Side-chain substitutions in a nanobody against an ABM domain protein

The target was an ABM domain-containing protein from Oceanospirillaceae, and the sequence used may be just one domain of it. The binding site was a mostly helical surface bordered by strand and loop residues. All structures and binding effects described here were computed, and none was measured.

Target sequence: MTDSHLSNTSFLWVSAGLTVPEDKNPQTASEELAKLRLATIEEVGCFQFEVKPHNDNPRKFTLWEKWTDQEALTQHFQEPHTLHYLSLELTQVDYIEKLGDTL

Starting nanobody: QVQLQESGGGLVQAGGSLRLSCAASGSTSNLKIRGWYRQAPGKQRELVAVIKKTSTKYADSVKGRFTISRDNAKNTVYLQMDSLRPEDTAVYYCNALDAEVTIRMYWGQGTQVTVSS

A model of the two together, with the target as the first chain:
Amino acid sequence: MTDSHLSNTSFLWVSAGLTVPEDKNPQTASEELAKLRLATIEEVGCFQFEVKPHNDNPRKFTLWEKWTDQEALTQHFQEPHTLHYLSLELTQVDYIEKLGDTL
Amino acid sequence: QVQLQESGGGLVQAGGSLRLSCAASGSTSNLKIRGWYRQAPGKQRELVAVIKKTSTKYADSVKGRFTISRDNAKNTVYLQMDSLRPEDTAVYYCNALDAEVTIRMYWGQGTQVTVSS
């Protein structure tokens, strides 16, 4: 019989909003975000990393993320692919919310 | 407000060494991830080295020749560059990332490193 701790396994969920500044190209941002997603889903601690463009605004994206824990998210920000993306300055973060598991 | 100030760049012969410094000032308590990037003419800016606490990562092109280190008392990050080659010629930028609260990168103005044959 599995330990009841397995049924209570917690994940770190993240919801983030991004905006492409007026002096940056939203198509370029979309392409680079797709590359970021593909590299990020290969990280050991990443269970989900989805980048969704907004239907009503081509400059906005919403990210839906699921991580093993805070350490996995911290490691993500040290990965070369993440640091590369951030260094391009293609988007600014509107919000980032760290969320618990489903009630 | 965060400010980063690089120093230590210059002209050096191939095989020589330089040490770059990056002092940080202002609201730096959340700037846990520090790094160095470089940009050669006509090329994209590339990551050279990154440090968080004692964990370090390096670009393959500099492993074994460059060492990143941090002096927390001085709020300063260093890049020791040994066995320099002409292809290391670039503007070097120091960087700090707040990955906890603001998710913002902060950049220095850059320092030129030129390695002559």

Numbering is sequential along each chain, with no antibody scheme. Initially, the nanobody's CDR1 and CDR2 met target T74, F77, Q78, E79 and L83, while CDR3 covered target F77, L83, L86, S87, V93, I96 and K98. Its framework W107 lay against target S87 and hydrogen bonded to E89. Each candidate was compared with the parent sequence, meaning the best design up to that point. Substituted positions always belong to the nanobody.

The first candidate changed N to R at position 30, a CDR1 residue with no lasting target contact. Predicted affinity increased, and this became the parent sequence. The arginine did not settle against the target either. Elsewhere, nanobody I103 gained target L86 while L97 lost target F77, so any benefit was probably indirect.

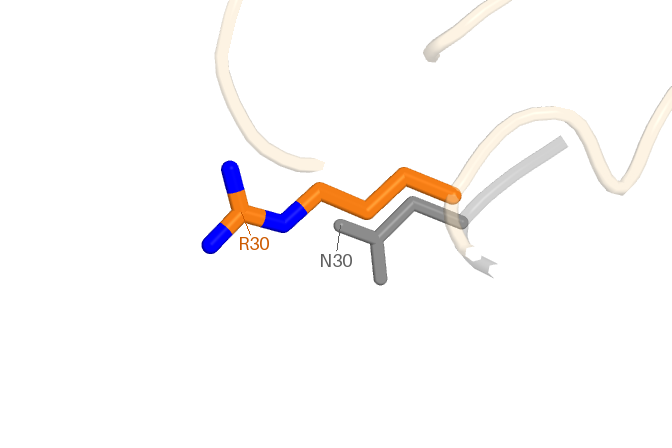
N to R at position 30, with no target residue near enough to draw; close-ups show the old side chain in gray, the new one in orange and target residues in blue. In every panel, a dashed line is a polar contact in that particular model; only those that persist from model to model count as bonds in the text.

Next came I to M at position 33, in CDR1, where isoleucine rested on target F77. The modelled interaction got much weaker, and no reliable binding arrangement emerged. A compact, branched side chain may suit that aromatic ring better than long, flexible methionine.

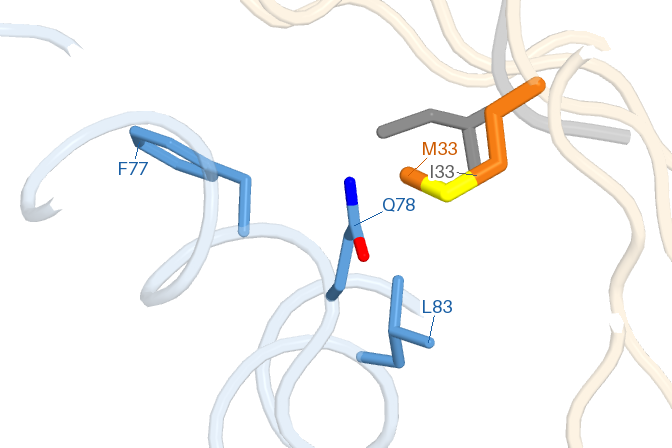
I to M at position 33, with target F77, Q78 and L83.

V to G at position 101 removed a CDR3 side chain that only grazed target I96. Predicted affinity was lower, and the nanobody's placement became uncertain. So marginal a contact hardly explains the result, although glycine may have loosened the loop.

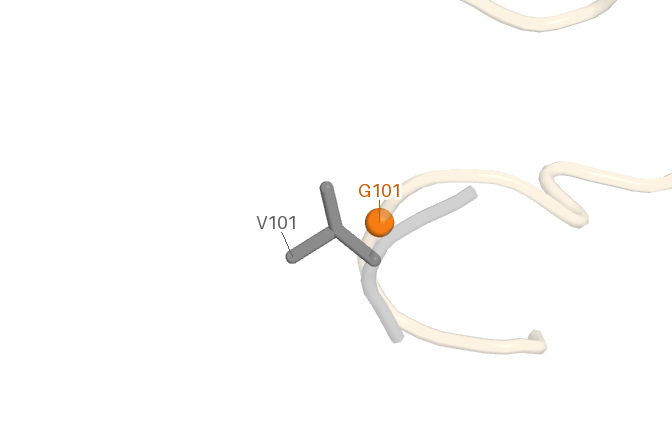
V to G at position 101, with no target residue near enough to draw.

Another CDR3 candidate changed A to R at position 99, whose methyl group sat against target F77. This was predicted to destabilize the complex severely. With no dependable model to inspect, a reasonable guess is that a long, charged side chain could not fit where alanine had.

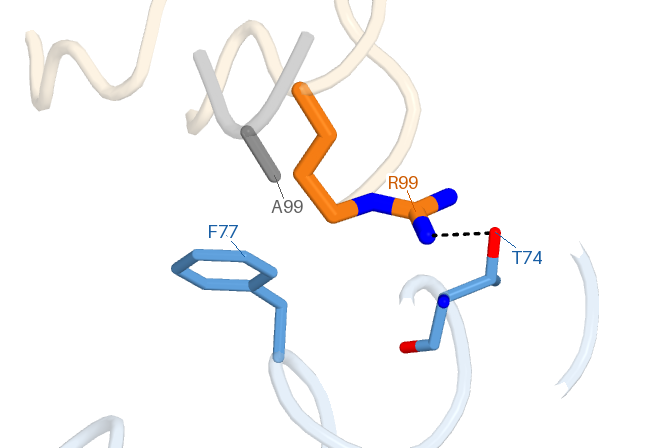
A to R at position 99, with target T74 and F77.

I to F at position 33 put an aromatic ring in place of the isoleucine touching target F77. The modelled interface deteriorated, though less than with methionine, and the binding geometry was unresolved. Neighbouring rings can stack favorably, but hydrophobicity alone was apparently not enough here.

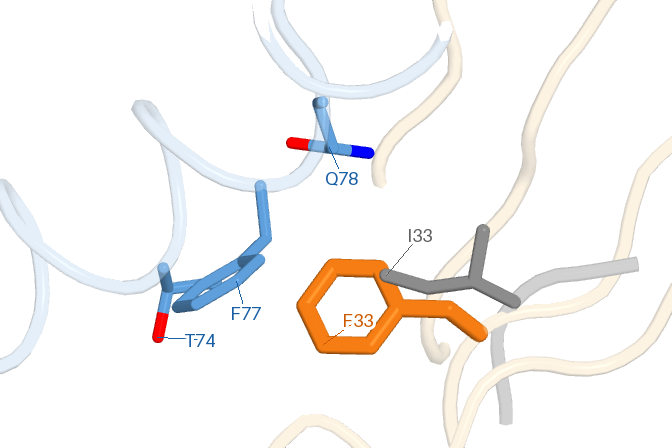
I to F at position 33, with target T74, F77 and Q78.

V to G at position 101 was then paired with R to K at position 104. In this stretch of CDR3, the valine brushed target I96 and the arginine had no persistent partner. Predicted affinity decreased, again without a trustworthy placement. As with glycine alone, the loss was moderate, so the charge-preserving lysine offered no evident rescue.

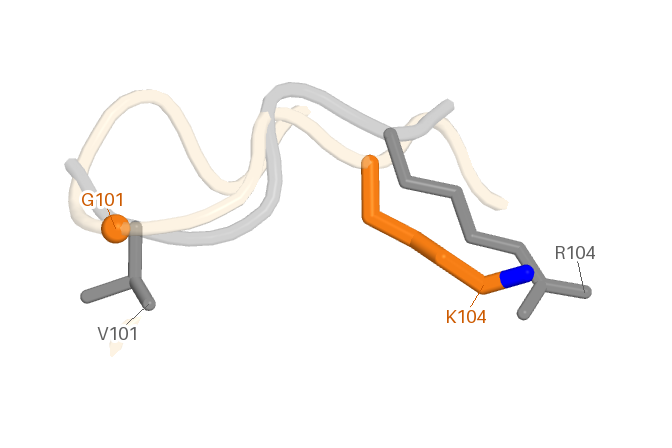
V to G at position 101 and R to K at position 104, with no target residue near enough to draw.

The next candidate combined L to M at position 97 with I to V at position 103, both in CDR3. The leucine touched target L86, and the isoleucine nestled among target F77, L86, V93 and I96. Predicted affinity fell sharply, and the complex could not be modelled with confidence. Valine may have underfilled that hydrophobic patch, but its effect cannot be separated from methionine's.

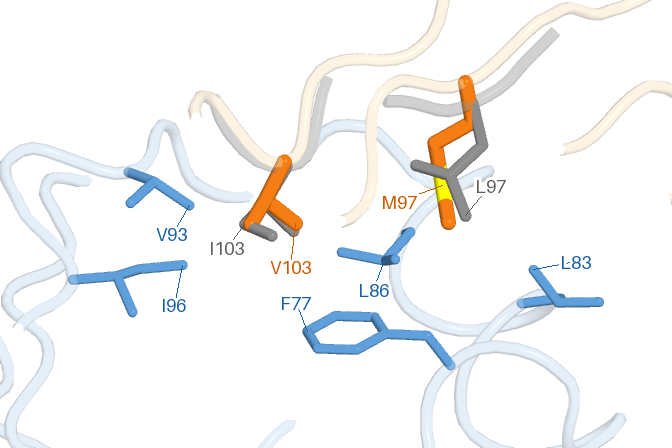
L to M at position 97 and I to V at position 103, with target F77, L83, L86, V93 and I96.

I to Y at position 33 came together with K to W at position 57. The isoleucine contacted target F77, while the CDR2 lysine by now only skimmed target Q75, Q78 and E79. The modelled interaction got far weaker, leaving no convincing arrangement. Either ring could have crowded the helix, and tryptophan also removed a positive charge near acidic E79.

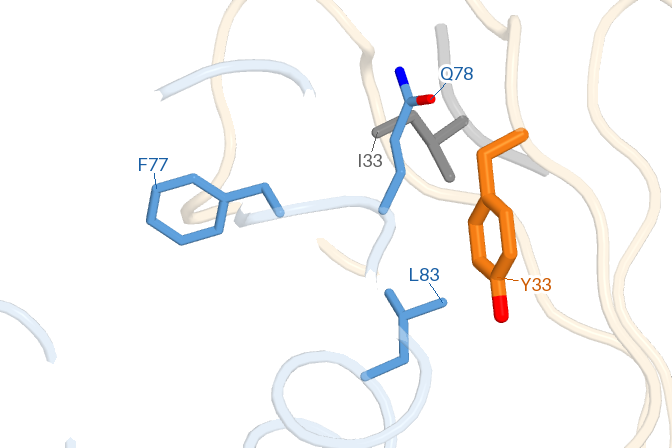
I to Y at position 33, with target F77, Q78 and L83.

A to W at position 99 and I to M at position 103 altered the alanine beside target F77 and the isoleucine spanning target F77, L86, V93 and I96. The pair was predicted to destabilize the complex greatly, and the docking was uncertain. Tryptophan may have been too big, as suspected for arginine, though methionine could also have contributed.

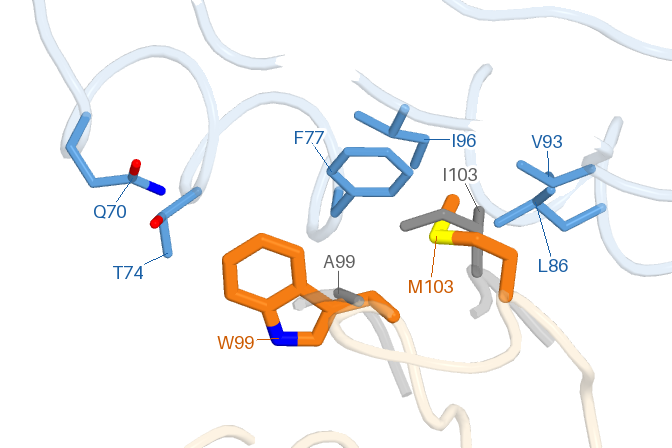
A to W at position 99 and I to M at position 103, with target Q70, T74, F77, L86, V93 and I96.

K to Y at position 52 was tried alongside V to G at position 101. The CDR2 lysine lay along target T74 and Q78, and the valine had its glancing contact with target I96. Predicted affinity was much higher, and both substitutions joined R30 in the new parent sequence. Tyrosine kept T74 and Q78, glycine had no steady partner, and nanobody I33 and L97 regained target Q78 and F77, respectively. Since glycine alone had been unfavorable, tyrosine most likely drove the gain. Its flat ring and polar tip may suit these uncharged polar residues better than a mobile, charged lysine.

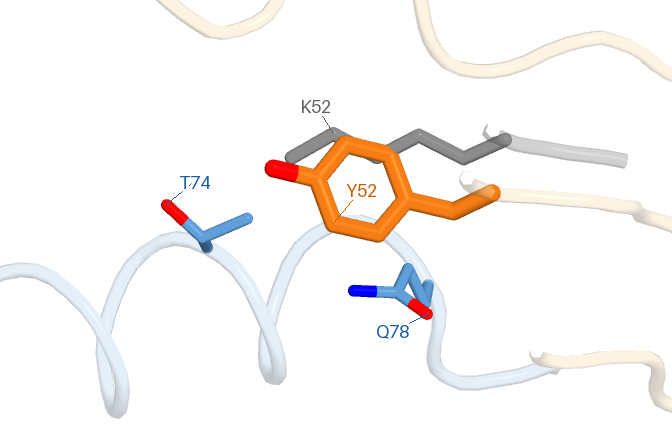
K to Y at position 52, with target T74 and Q78.

From that parent sequence, Y to P at position 52 replaced the ring lying on target T74 and Q78. The modelled interface deteriorated badly. Proline touched only Q78, the nanobody shifted, and its framework L47 lost target L83. Proline probably lacked the reach, and it may also have distorted the CDR2 backbone.

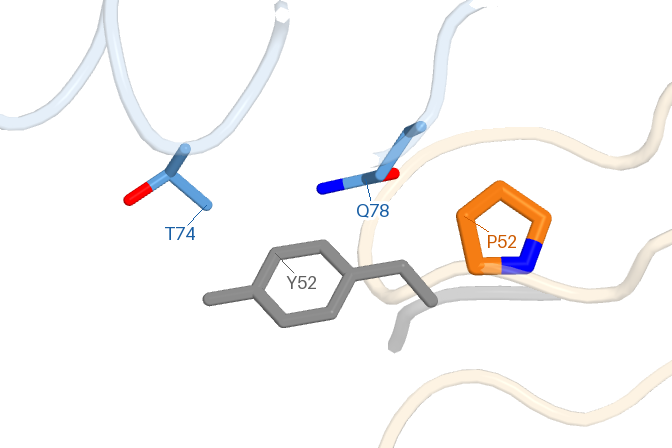
Y to P at position 52, with target T74 and Q78.

A to P at position 99 again changed the small residue against target F77. Predicted affinity dropped steeply. Proline made no sustained contact and the nanobody moved, with L97, I103 and M105 losing target L86, V93 and S87, respectively. Such widespread losses suggest that the constrained backbone reshaped CDR3.

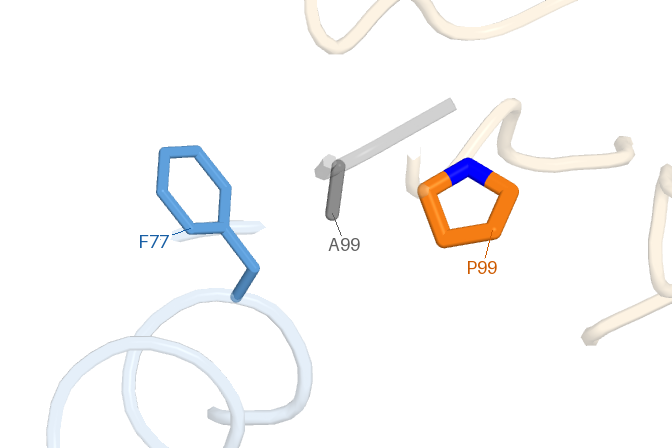
A to P at position 99, with target F77.

I to L at position 103 moved the branch point of the side chain touching target F77, L86, V93 and I96. The modelled interaction got weaker. Leucine held the other contacts but lost L86. Because the two residues are isomers, shape was the likely cause.

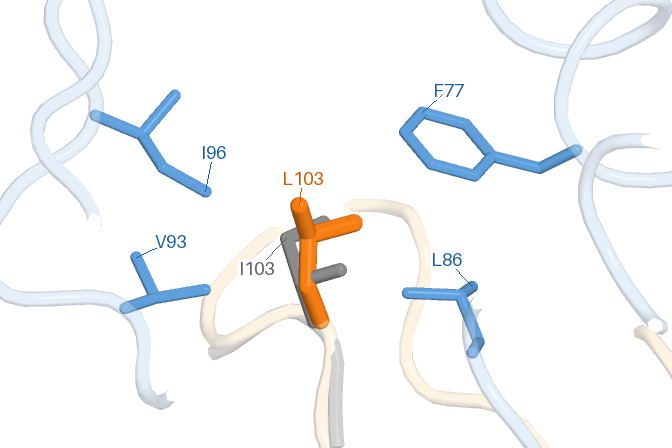
I to L at position 103, with target F77, L86, V93 and I96.

Y to F at position 52 removed just the hydroxyl from the ring against target T74 and Q78. Predicted affinity was lower. Phenylalanine kept Q78 but lost T74, suggesting that the hydroxyl supplied useful reach or polarity, although no hydrogen bond had been identified for it.

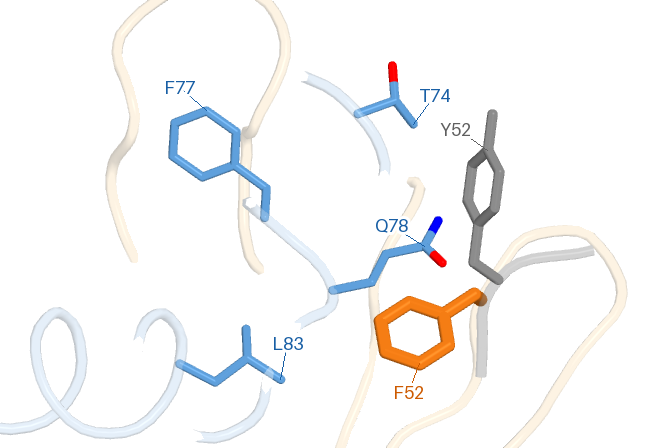
Y to F at position 52, with target T74, F77, Q78 and L83.

Another candidate carried K to E at position 57 and L to G at position 97. In the parent sequence, the lysine leaned on target Q78 and the leucine on target F77 and L86. Predicted affinity decreased drastically, and no credible complex emerged. Glutamate could have been repelled by target E79, while glycine removed hydrophobic packing; either might account for the loss.

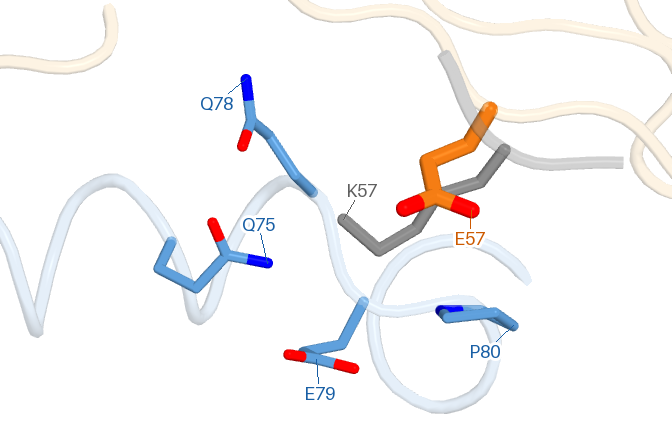
K to E at position 57, with target Q75, Q78, E79 and P80.

I to F at position 33 was revisited with I to L at position 103. The first isoleucine touched target F77 and Q78, the second target F77, L86, V93 and I96. The modelled interaction got much weaker. Yet both positions kept their partners, phenylalanine added target T74, nanobody S55 hydrogen bonded to Q78, and E100 formed a salt bridge with target K98. These contacts do not explain the decline, though each substitution had also been unfavorable alone.

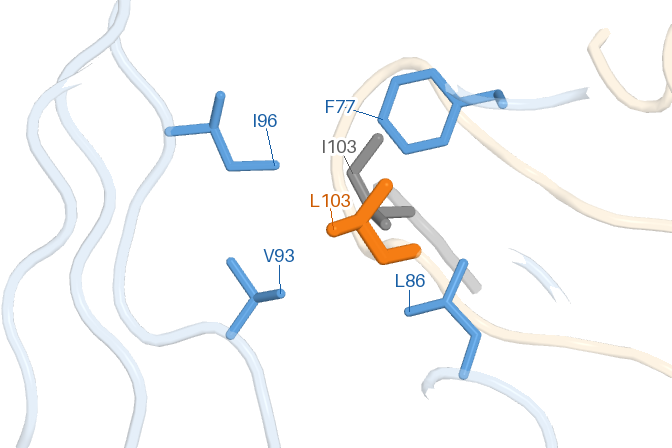
I to L at position 103, with target F77, L86, V93 and I96.

L to Y at position 97 and E to F at position 100 put two rings into CDR3. The leucine had touched target F77 and L86, while the glutamate had only fleeting contact with target K98. The modelled interface deteriorated markedly. Tyrosine traded F77 for L83, phenylalanine reached target T74, and nanobody I33 also lost F77. Together, the rings seem to have disrupted the packing around F77.

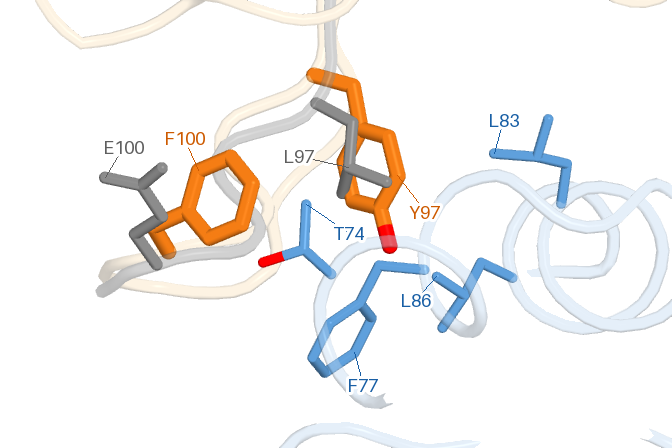
L to Y at position 97 and E to F at position 100, with target T74, F77, L83 and L86.

Y to W at position 52 was combined with T to S at position 102. The tyrosine covered target T74 and Q78, and the CDR3 threonine lightly brushed target V93. Predicted affinity was far lower. Both replacements kept the same partners, so the contacts give no explanation. Tryptophan might have fitted less well, or serine might have relaxed the loop.

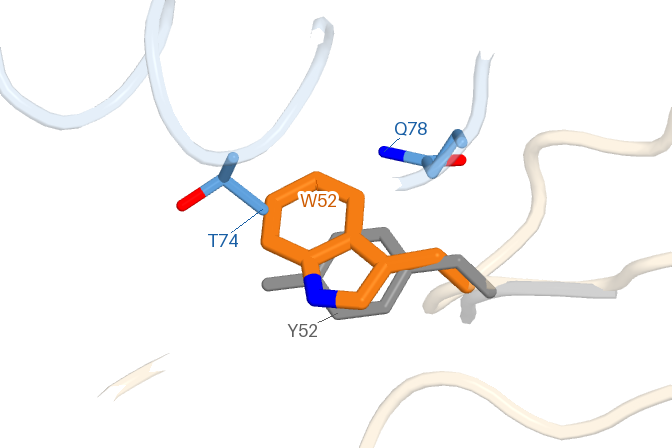
Y to W at position 52, with target T74 and Q78.

The best design overall carried N to R at position 30, K to Y at position 52 and V to G at position 101. Its modelled interface was confidently placed, and its predicted affinity was far higher than at the start.

Final nanobody: QVQLQESGGGLVQAGGSLRLSCAASGSTSRLKIRGWYRQAPGKQRELVAVIYKTSTKYADSVKGRFTISRDNAKNTVYLQMDSLRPEDTAVYYCNALDAEGTIRMYWGQGTQVTVSS

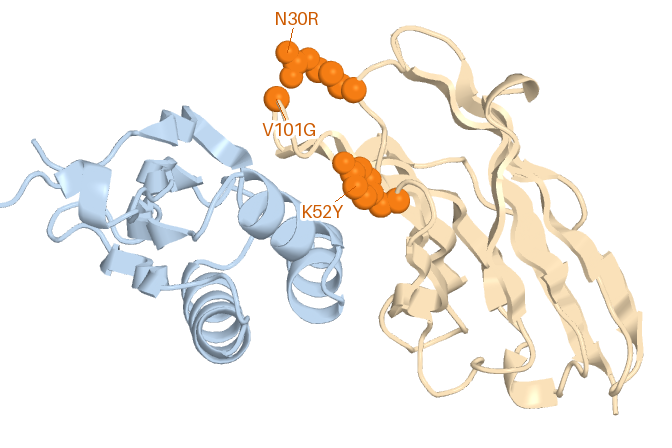
The final complex, with the target in pale blue, the nanobody in pale orange and side chains that differ from the start as orange spheres.

For this target, the predictions favored a closely fitted hydrophobic group around target F77: isoleucine at nanobody position 33, leucine at 97, small alanine at 99 and isoleucine at 103, which also reached target L86, V93 and I96. They favored tyrosine at position 52, against target T74 and Q78. Arginine at 30 appeared to help indirectly, while glycine at 101 had no demonstrated benefit of its own. Nanobody Y37, L47, V50, M105 and W107 covered the stretch from target P80 to E89, but were never varied.

The predictions argued against proline at 52 or 99, bulk at 99, methionine or rings at 33, and even the isomer swap at 103. Replacements for L97 and K57 fared poorly too, though only in pairs, which makes keeping them a more tentative preference.